Antibody Fv mutations against the bacterial molybdopterin synthase subunit MoaD

The starting design was an antibody Fv that sat on MoaD almost entirely through its heavy chain (HC), with the light chain (LC) at the edge. All structures and outcomes here are computational: a prediction, not an assay, decided each comparison.

Target sequence: MATVIIPTPLRKFTNNTAKLEVKAENIQQTVDELTLNFPDLKKHLLDEKGQIRSFVNIFVGNDDIRDLQQEQTSVKTDTVISIVPAIAGGYA

Starting design: VH: DVKLVESGGGLVKLGGSLKLSCAASGFDFRFSTMSWVRQTPEKRLELVAVIDPNSRKIYYPDTVKGRFTISRDNAQNTLYLQMSSLKSEDTALYYCARLEQFYEIYIDYWGQGTTLTVSS VL: DVVMTQTPLSLPVSLGDQASISCRSSQSLLNDEGDNALHWYLQKPGQSPKLLIYKVSDRASGVPDRFSGSGSGTDFTLKISRVEAEDLGVYFCSQGRKLPFTFGGGTKLEIK

A model of the two together, with the target as the first chain:
Amino acid sequence: MATVIIPTPLRKFTNNTAKLEVKAENIQQTVDELTLNFPDLKKHLLDEKGQIRSFVNIFVGNDDIRDLQQEQTSVKTDTVISIVPAIAGGYA
Amino acid sequence: DVKLVESGGGLVKLGGSLKLSCAASGFDFRFSTMSWVRQTPEKRLELVAVIDPNSRKIYYPDTVKGRFTISRDNAQNTLYLQMSSLKSEDTALYYCARLEQFYEIYIDYWGQGTTLTVSS
Amino acid sequence: DVVMTQTPLSLPVSLGDQASISCRSSQSLLNDEGDNALHWYLQKPGQSPKLLIYKVSDRASGVPDRFSGSGSGTDFTLKISRVEAEDLGVYFCSQGRKLPFTFGGGTKLEIK
Repeated sequence: MATVIIPTPLRKFTNNTAKLEVKAENIQQTVDELTLNFPDLKKHLLDEKGQIRSFVNIFVGNDDIRDLQQEQTSVKTDTVISIVPAIAGGYA
Repeated sequence: DVKLVESGGGLVKLGGSLKLSCAASGFDFRFSTMSWVRQTPEKRLELVAVIDPNSRKIYYPDTVKGRFTISRDNAQNTLYLQMSSLKSEDTALYYCARLEQFYEIYIDYWGQGTTLTVSS
Repeated sequence: DVVMTQTPLSLPVSLGDQASISCRSSQSLLNDEGDNALHWYLQKPGQSPKLLIYKVSDRASGVPDRFSGSGSGTDFTLKISRVEAEDLGVYFCSQGRKLPFTFGGGTKLEIK
């Protein structure tokens, strides 16, 4: 299972859990699994079109997925995925 | 233990340039939004710049835009502020600051500050 | 920019007194999530500022419960139920709703 690190402001939506394990094989499946298991998290990660919000960065190890294969970025058993807030066009 | 240690401050003439550094430790700098905030001689606090973890988004208020450049080296856990075209109004104590929050912004750690004095 | 106005500028107290500091913003600080982006910092003498309270009423780690925050929209208050010597310094409110985030002018809490 891969590990997802949840940012502090969102932990209230994951039963106060900072680290989650997922079975997903890519980032799209990771987000799908997270939002299925924690429905209240969905609106904080995804916009109304179901796309990852612009103020949400996702890292695989040290790399932003925007520099990799985006949602198709591979996820393996030893992968650490970090969800990190970003500046959203001048507003959070 | 979180530490933010600023350096590079000093006395600079009007129109001059100076680069500040901030050495970070005790947290994962790679995933932190960072900023520079200054305290004027009148003790007012003012945002100077903000930078995302991967440097994709950067913010400058109009007072410094075009004159100051924030940057970071995540491999060395170091934040920078390159200042040019310095004005007397830029005289201040400059803090390195870590930002936190998903929907609203606050500073959860401040450095000790480094002083810039701009003289005529 | 959002203008933050603090009153009073100076607040002399005796140890053990209650203290109350007002902060007003020129625009509502309520975000789409129902949180007000109003934060408080304390700058003790000779030190850098430190986070005291975030989101109006949430105390930062290690902040004693004699500190409480309240308010919404544009009108906010910080209260100290019983002032101790370690509470002396300058208190700043700040808004984090819009960039640039901005600060009040500060309130100096001092012994009379």

Numbering is sequential along each chain. Binder residues are marked HC or LC, and unmarked residues belong to MoaD. In CDR-H1, HC Phe31 lay on a strand surface. CDR-H2 reached Asp64, Asp67 and Ile87, while in CDR-H3, HC Phe102 and HC Tyr103 sat near His44 and Phe55. Each candidate was built on, and compared with, the best design so far, called the template.

HC Q101V replaced a CDR-H3 glutamine that only grazed Pro9 and Pro85. The variant's predicted affinity was higher than the starting design's, and it became the template. The valine packed against Pro85, Ala86 and Ile87, a nonpolar stretch that probably suits a compact hydrocarbon better than an amide.

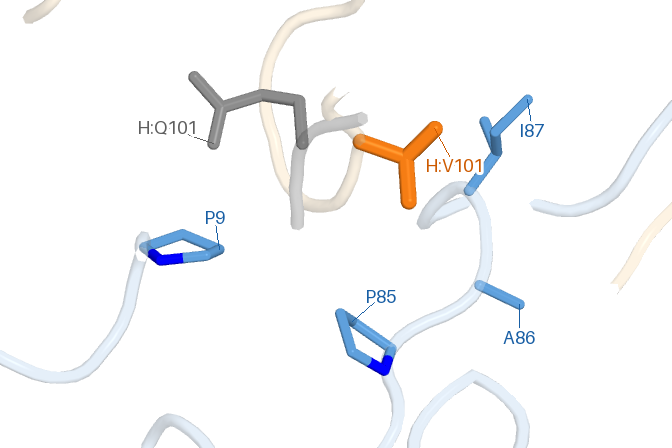
HC Q101V near Pro9, Pro85, Ala86 and Ile87, with the old side chain gray, the new one orange and target residues blue. Throughout, dashed lines are the polar contacts of just the one model drawn; some don't hold up in repeat predictions, and the text doesn't count them.

HC Y103S removed a ring that hydrogen-bonded to His44 and lay against His44 and Phe55. It produced looser predicted binding and was dropped. Serine made no lasting contact, and neighbouring HC Val101 and HC Phe102 lost some packing, so a large side chain here may also brace the loop.

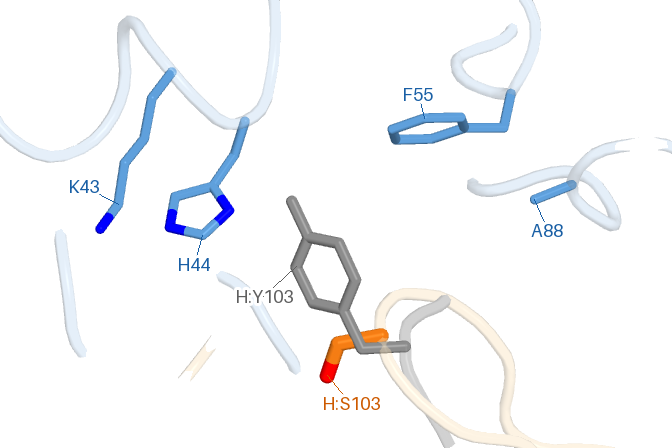
HC Y103S with Lys43, His44 and Phe55.

HC R56L/F102Y changed a CDR-H2 arginine salt-bridged to Asp64 and Asp67, and a ring nestled among Pro9, Leu10, His44, Phe55 and Pro85. With both in place, the binder was predicted to bind much more loosely, and the template stayed. Tyrosine kept most of the packing and hydrogen-bonded to the His44 backbone, whereas leucine lost touch with the target. The missing salt bridges are the likelier cause, though neither mutation was tested alone.

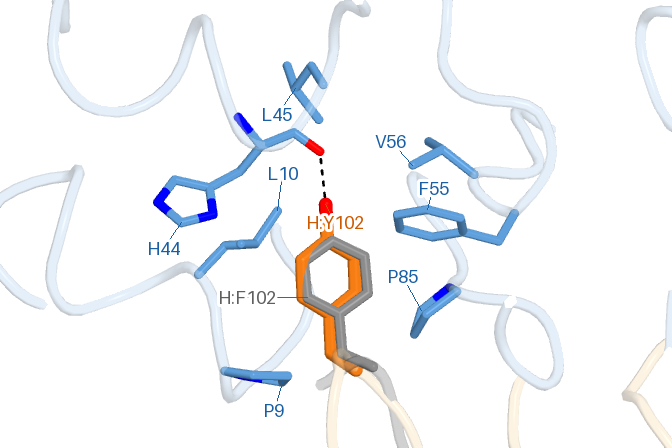
HC F102Y among Pro9, Leu10, His44, Phe55 and Pro85.

HC N54T/Y103F altered a CDR-H2 asparagine that touched Phe59 and hydrogen-bonded to Asp64, along with the tyrosine bonded to His44. The model suggested higher affinity than before, and both mutations were carried forward. Threonine rested on Phe59 and Asp64, and the phenylalanine met Pro9, Leu10, Phe13 and His44. Better nonpolar burial may have outweighed the loss of both hydrogen bonds and of a salt bridge from LC Glu33 to Lys43, but the credit belongs to the pair.

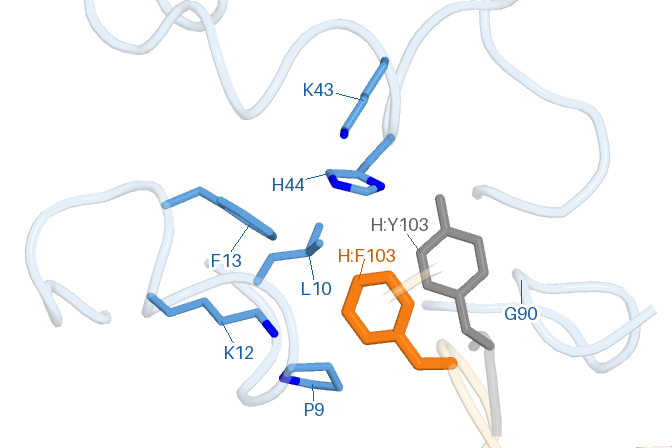
HC Y103F with Pro9, Leu10, Phe13 and His44.

HC T54G/V101D exchanged that threonine, on Phe59 and Asp64, and the valine on Pro85 and Ile87. Predicted affinity was far below the template's, and the candidate was discarded. No reliable pose emerged. A charge against nonpolar residues could be costly, as could a glycine that loosens CDR-H2.

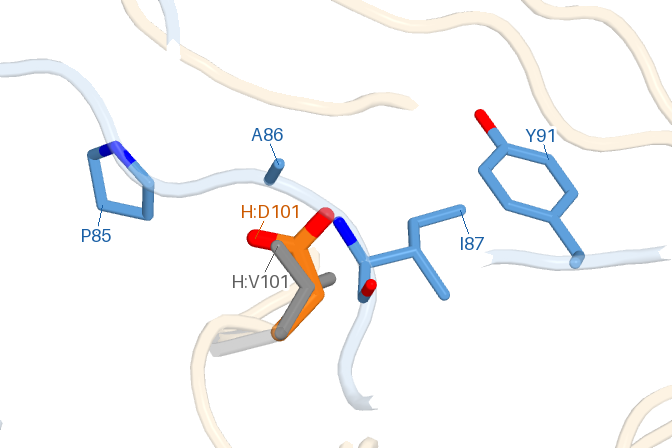
HC V101D beside Pro85, Ala86, Ile87 and Tyr91.

HC D28N/V50H/K57R combined a CDR-H1 position with no steady contact and two in CDR-H2, where the valine touched Ile87 and the lysine touched Ser54 and Ile87. The combination gave tighter predicted binding and became the template. HC Asn28 stayed clear of the target, HC His50 remained on Ile87, and HC Ile105 joined it there. HC Arg57 lay against Phe55 and hydrogen-bonded to Ser54 and the backbone of Ile87 and Gly89. Arginine's several hydrogen-bond donors suit exposed loop backbone, although its share of the gain was not isolated.

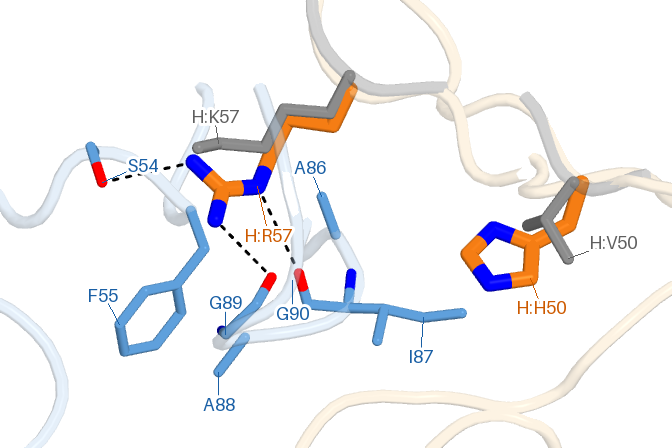
HC K57R and HC V50H near Ser54, Phe55, Ile87 and Gly89.

HC D52E/P53S/R57S changed that arginine, an aspartate that bonded to Asn57 and touched Ala86, and a proline on Val84, all in CDR-H2. The binder was expected to bind about as before, so the template was retained. Glutamate preserved the aspartate's contacts, HC Ser53 bonded to Asn57, and HC Ser57 only brushed Ile87. Tyr91 gained contacts with HC Ile105 and LC Leu99. Either these gains compensated, or the arginine's network mattered less than it appeared to.

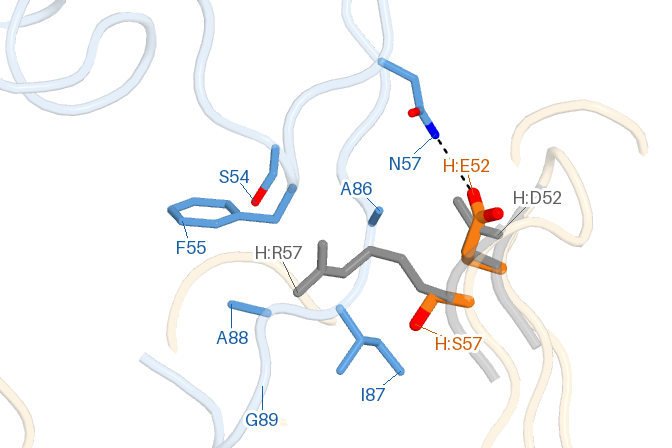
HC R57S and HC D52E with Ser54, Asn57, Ala86 and Ile87.

HC R30Q/F31D replaced the CDR-H1 arginine on Asn62 and the ring on Phe59, Ser82 and Val84. Modelled affinity fell sharply, and the pair was set aside. The complex could not be placed with confidence. Putting a small charged group on a largely hydrophobic strand surface was a plausible cause, but this candidate could not separate the two mutations.

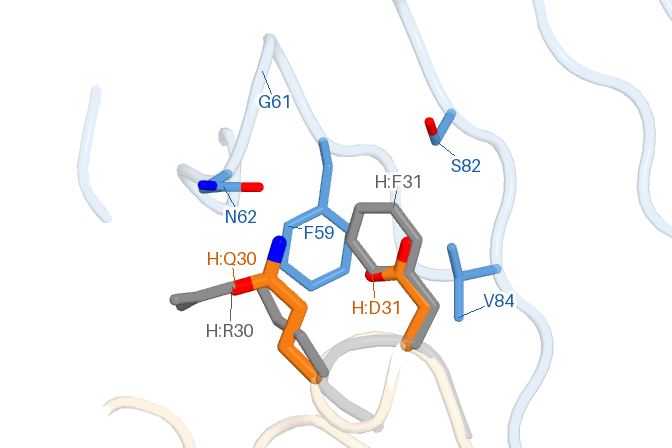
HC R30Q/F31D laid onto the template's pose, near Phe59, Asn62, Ser82 and Val84.

HC I58M changed a CDR-H2 residue in marginal contact with Tyr91. Predicted affinity was essentially the same, and the template stood. Methionine found no steady partner, consistent with a peripheral position. The bond from HC Asp52 to Asn57 disappeared at no evident cost.

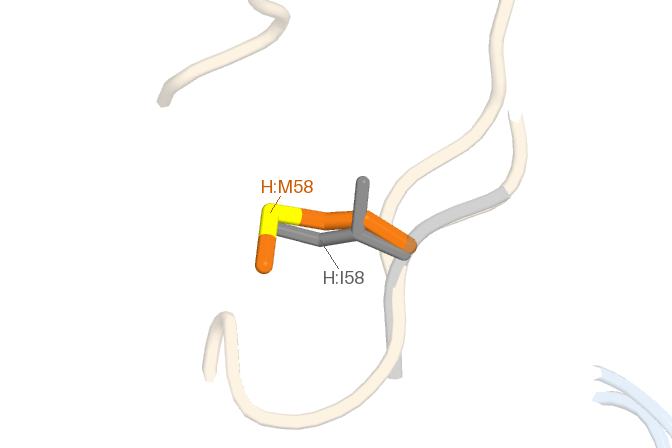
HC I58M, with no target residue close enough to be drawn.

HC R57I/F102I/F103L replaced the arginine bonded to Ser54, Ile87 and Gly89, plus both CDR-H3 rings around Pro9, Leu10 and His44. It produced much looser predicted binding and was not kept. HC Ile57 retained only Phe55. HC Ile102 picked up Pro7 but lost His44 and Phe55, and HC Leu103 hardly reached the target. The smaller, branched side chains probably underfilled the hydrophobic patch, with the lost hydrogen bonds a possible further cost.

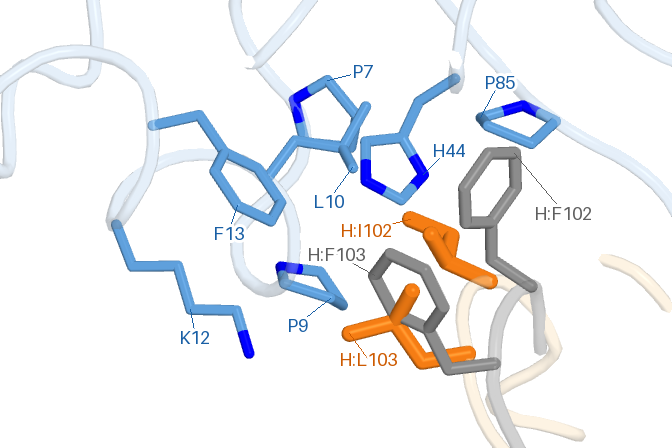
HC F102I and HC F103L with Pro7, Pro9, Leu10, Phe13, His44 and Pro85.

HC R56Q/R57P/F102H changed the arginine paired with Asp64 and Asp67, the adjacent arginine on Ser54 and Phe55, and the ring between Leu10 and Pro85. With these mutations the binder was predicted to hold far more loosely, and the template remained. The pose shifted, neither new CDR-H2 residue held a contact, and the histidine touched only Pro9. Weakening polar and hydrophobic anchors together likely explains this, without singling out one mutation.

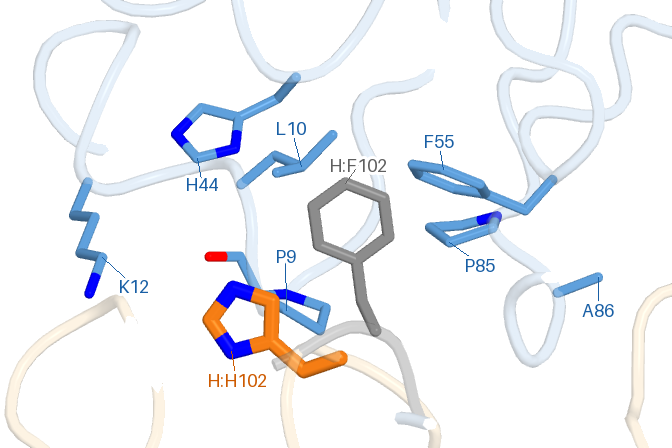
HC F102H near Pro9, Leu10, His44, Phe55 and Pro85.

HC F102M changed only the ring among Pro9, Leu10, His44, Phe55 and Pro85. The model left affinity about where it was, and phenylalanine was retained. Methionine reached all of these except Phe55. The site therefore seems to need hydrophobic bulk that fits, rather than aromaticity itself.

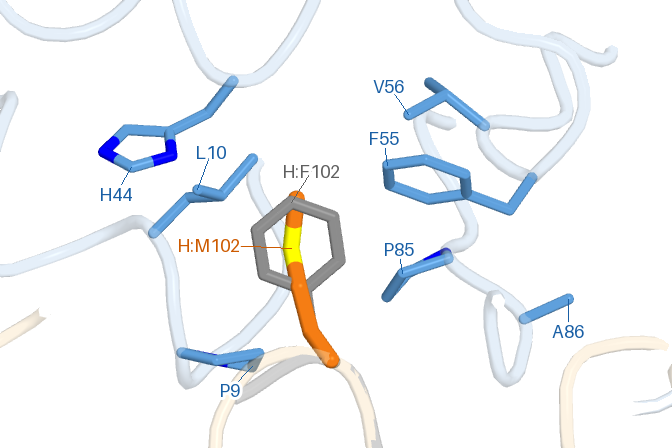
HC F102M among Pro9, Leu10, His44, Phe55 and Pro85.

HC V101Q restored the original residue in place of the valine on Pro85, Ala86 and Ile87. Predicted affinity was far lower than the template's, so valine stayed. Glutamine still touched Ala86 and Ile87 and even hydrogen-bonded to the Pro85 backbone. That bond apparently did not repay the cost of burying a polar, flexible side chain.

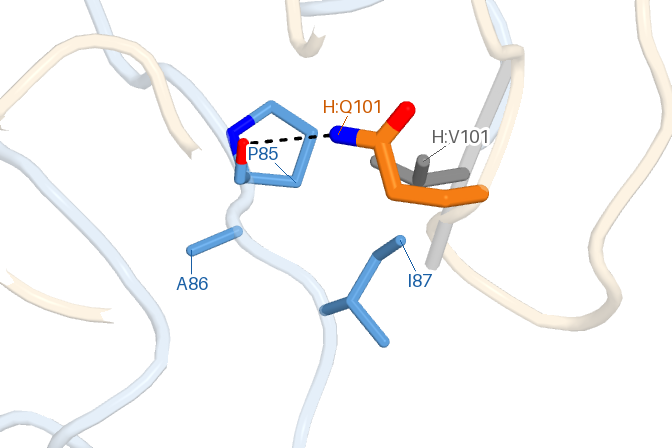
HC V101Q against Pro85, Ala86 and Ile87.

LC D35E lengthened a CDR-L1 aspartate that just reached Lys12. It gave roughly equivalent predicted binding and was not taken up. Glutamate formed no stable contact, suggesting that extra reach does little at this edge.

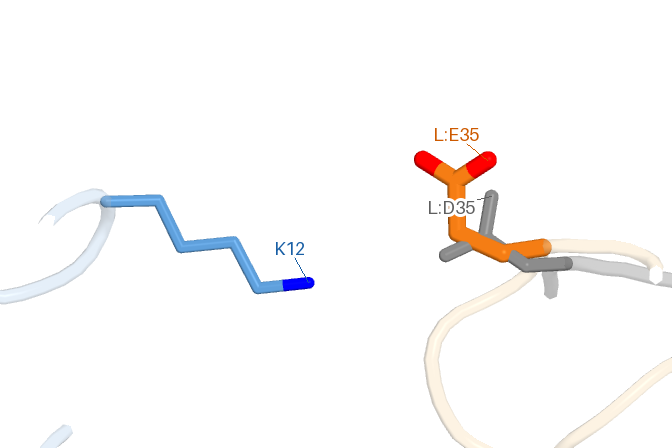
LC D35E near Lys12.

HC R30H/T54Y replaced the arginine on Asn62 and the threonine now resting on Asn57 and Phe59. The resulting binder was expected to bind much more loosely, and it was rejected. Histidine barely met Asn62 and tyrosine touched only Phe59, while HC Asp52 and HC Pro53 lost their contacts with Asn57, Ala86 and Val84. The bulky ring may have pushed CDR-H2 off the strands, though the histidine could also have contributed.

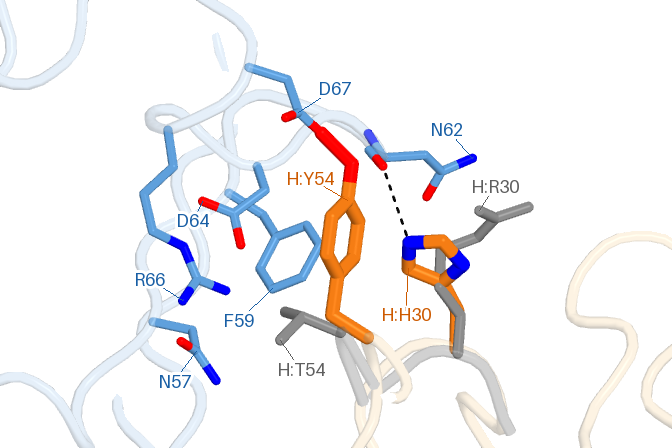
HC R30H/T54Y with Asn57, Phe59, Asn62 and Asp64.

HC F31Y/V101Y put tyrosines in place of the ring on Phe59, Ser82 and Val84 and the valine on Pro85, Ala86 and Ile87. The model suggested far lower affinity, and the template was unchanged. With no trustworthy pose, there were no contacts to explain the result. Crowding at the valine's site or a buried hydroxyl on the strands are both possible.

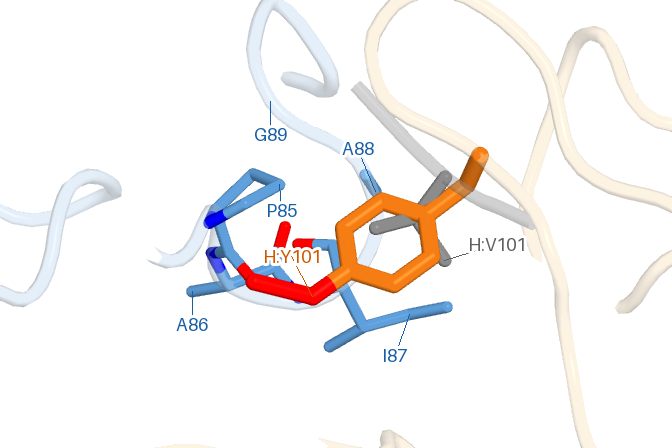
HC V101Y beside Pro85, Ala86 and Ile87.

HC F31D, on its own, replaced the ring covering Phe59, Ser82 and Val84. Predicted affinity was far below the template's, and the mutation was dropped. Again no dependable pose was found. This mutation alone was thus enough to disrupt the modelled complex, probably by trading a hydrophobic anchor for a charge.

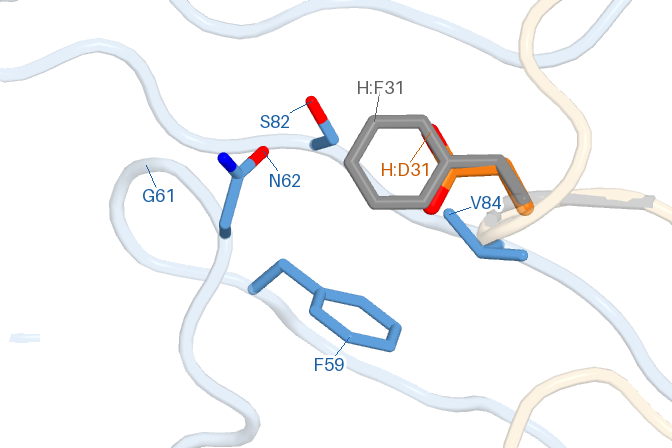
HC F31D laid onto the template's pose, near Phe59, Ser82 and Val84.

The best design overall carried HC D28N/V50H/N54T/K57R/Q101V/Y103F and an unchanged LC. Its interface was modelled with confidence, and it was predicted to bind far better than the starting design.

Final design: VH: DVKLVESGGGLVKLGGSLKLSCAASGFNFRFSTMSWVRQTPEKRLELVAHIDPTSRRIYYPDTVKGRFTISRDNAQNTLYLQMSSLKSEDTALYYCARLEVFFEIYIDYWGQGTTLTVSS VL: DVVMTQTPLSLPVSLGDQASISCRSSQSLLNDEGDNALHWYLQKPGQSPKLLIYKVSDRASGVPDRFSGSGSGTDFTLKISRVEAEDLGVYFCSQGRKLPFTFGGGTKLEIK

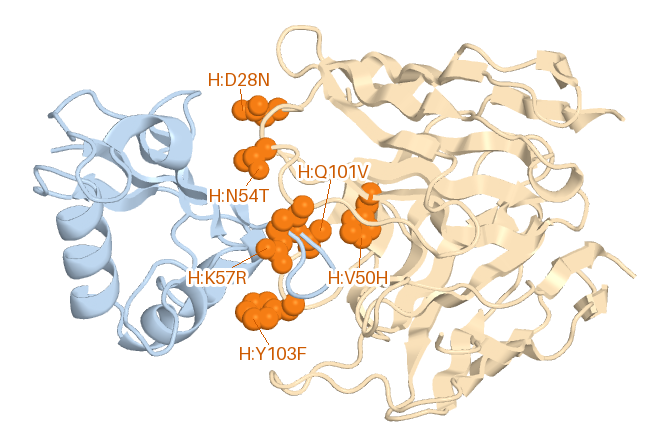
The final complex, with MoaD pale blue, the binder pale orange and side chains that differ from the start as orange spheres.

The predictions favored a binder that covers the hydrophobic surfaces of MoaD with well-fitted nonpolar side chains. That meant phenylalanine at HC 31 on Phe59 and Val84, a compact valine at HC 101 on Pro85, Ala86 and Ile87, and bulk around Pro9, Leu10 and His44, supplied by phenylalanine or methionine at HC 102 and a ring at HC 103. Around this core they favored arginine at HC 56 facing Asp64 and Asp67, and a modest threonine at HC 54, although both inferences rest on combined mutations. Arginine at HC 57 was part of an improvement but was replaceable in one setting, and HC 58 and LC 35 tolerated conservative changes.

The predictions argued against aspartate at HC 31, glutamine at HC 101 and serine at HC 103. Less directly, they disfavored a charge at HC 101, large rings at HC 54 or HC 101, shrinking both CDR-H3 rings, and removing the positive charge at HC 56. An added hydrogen bond was generally a poorer guide to predicted affinity than good nonpolar packing.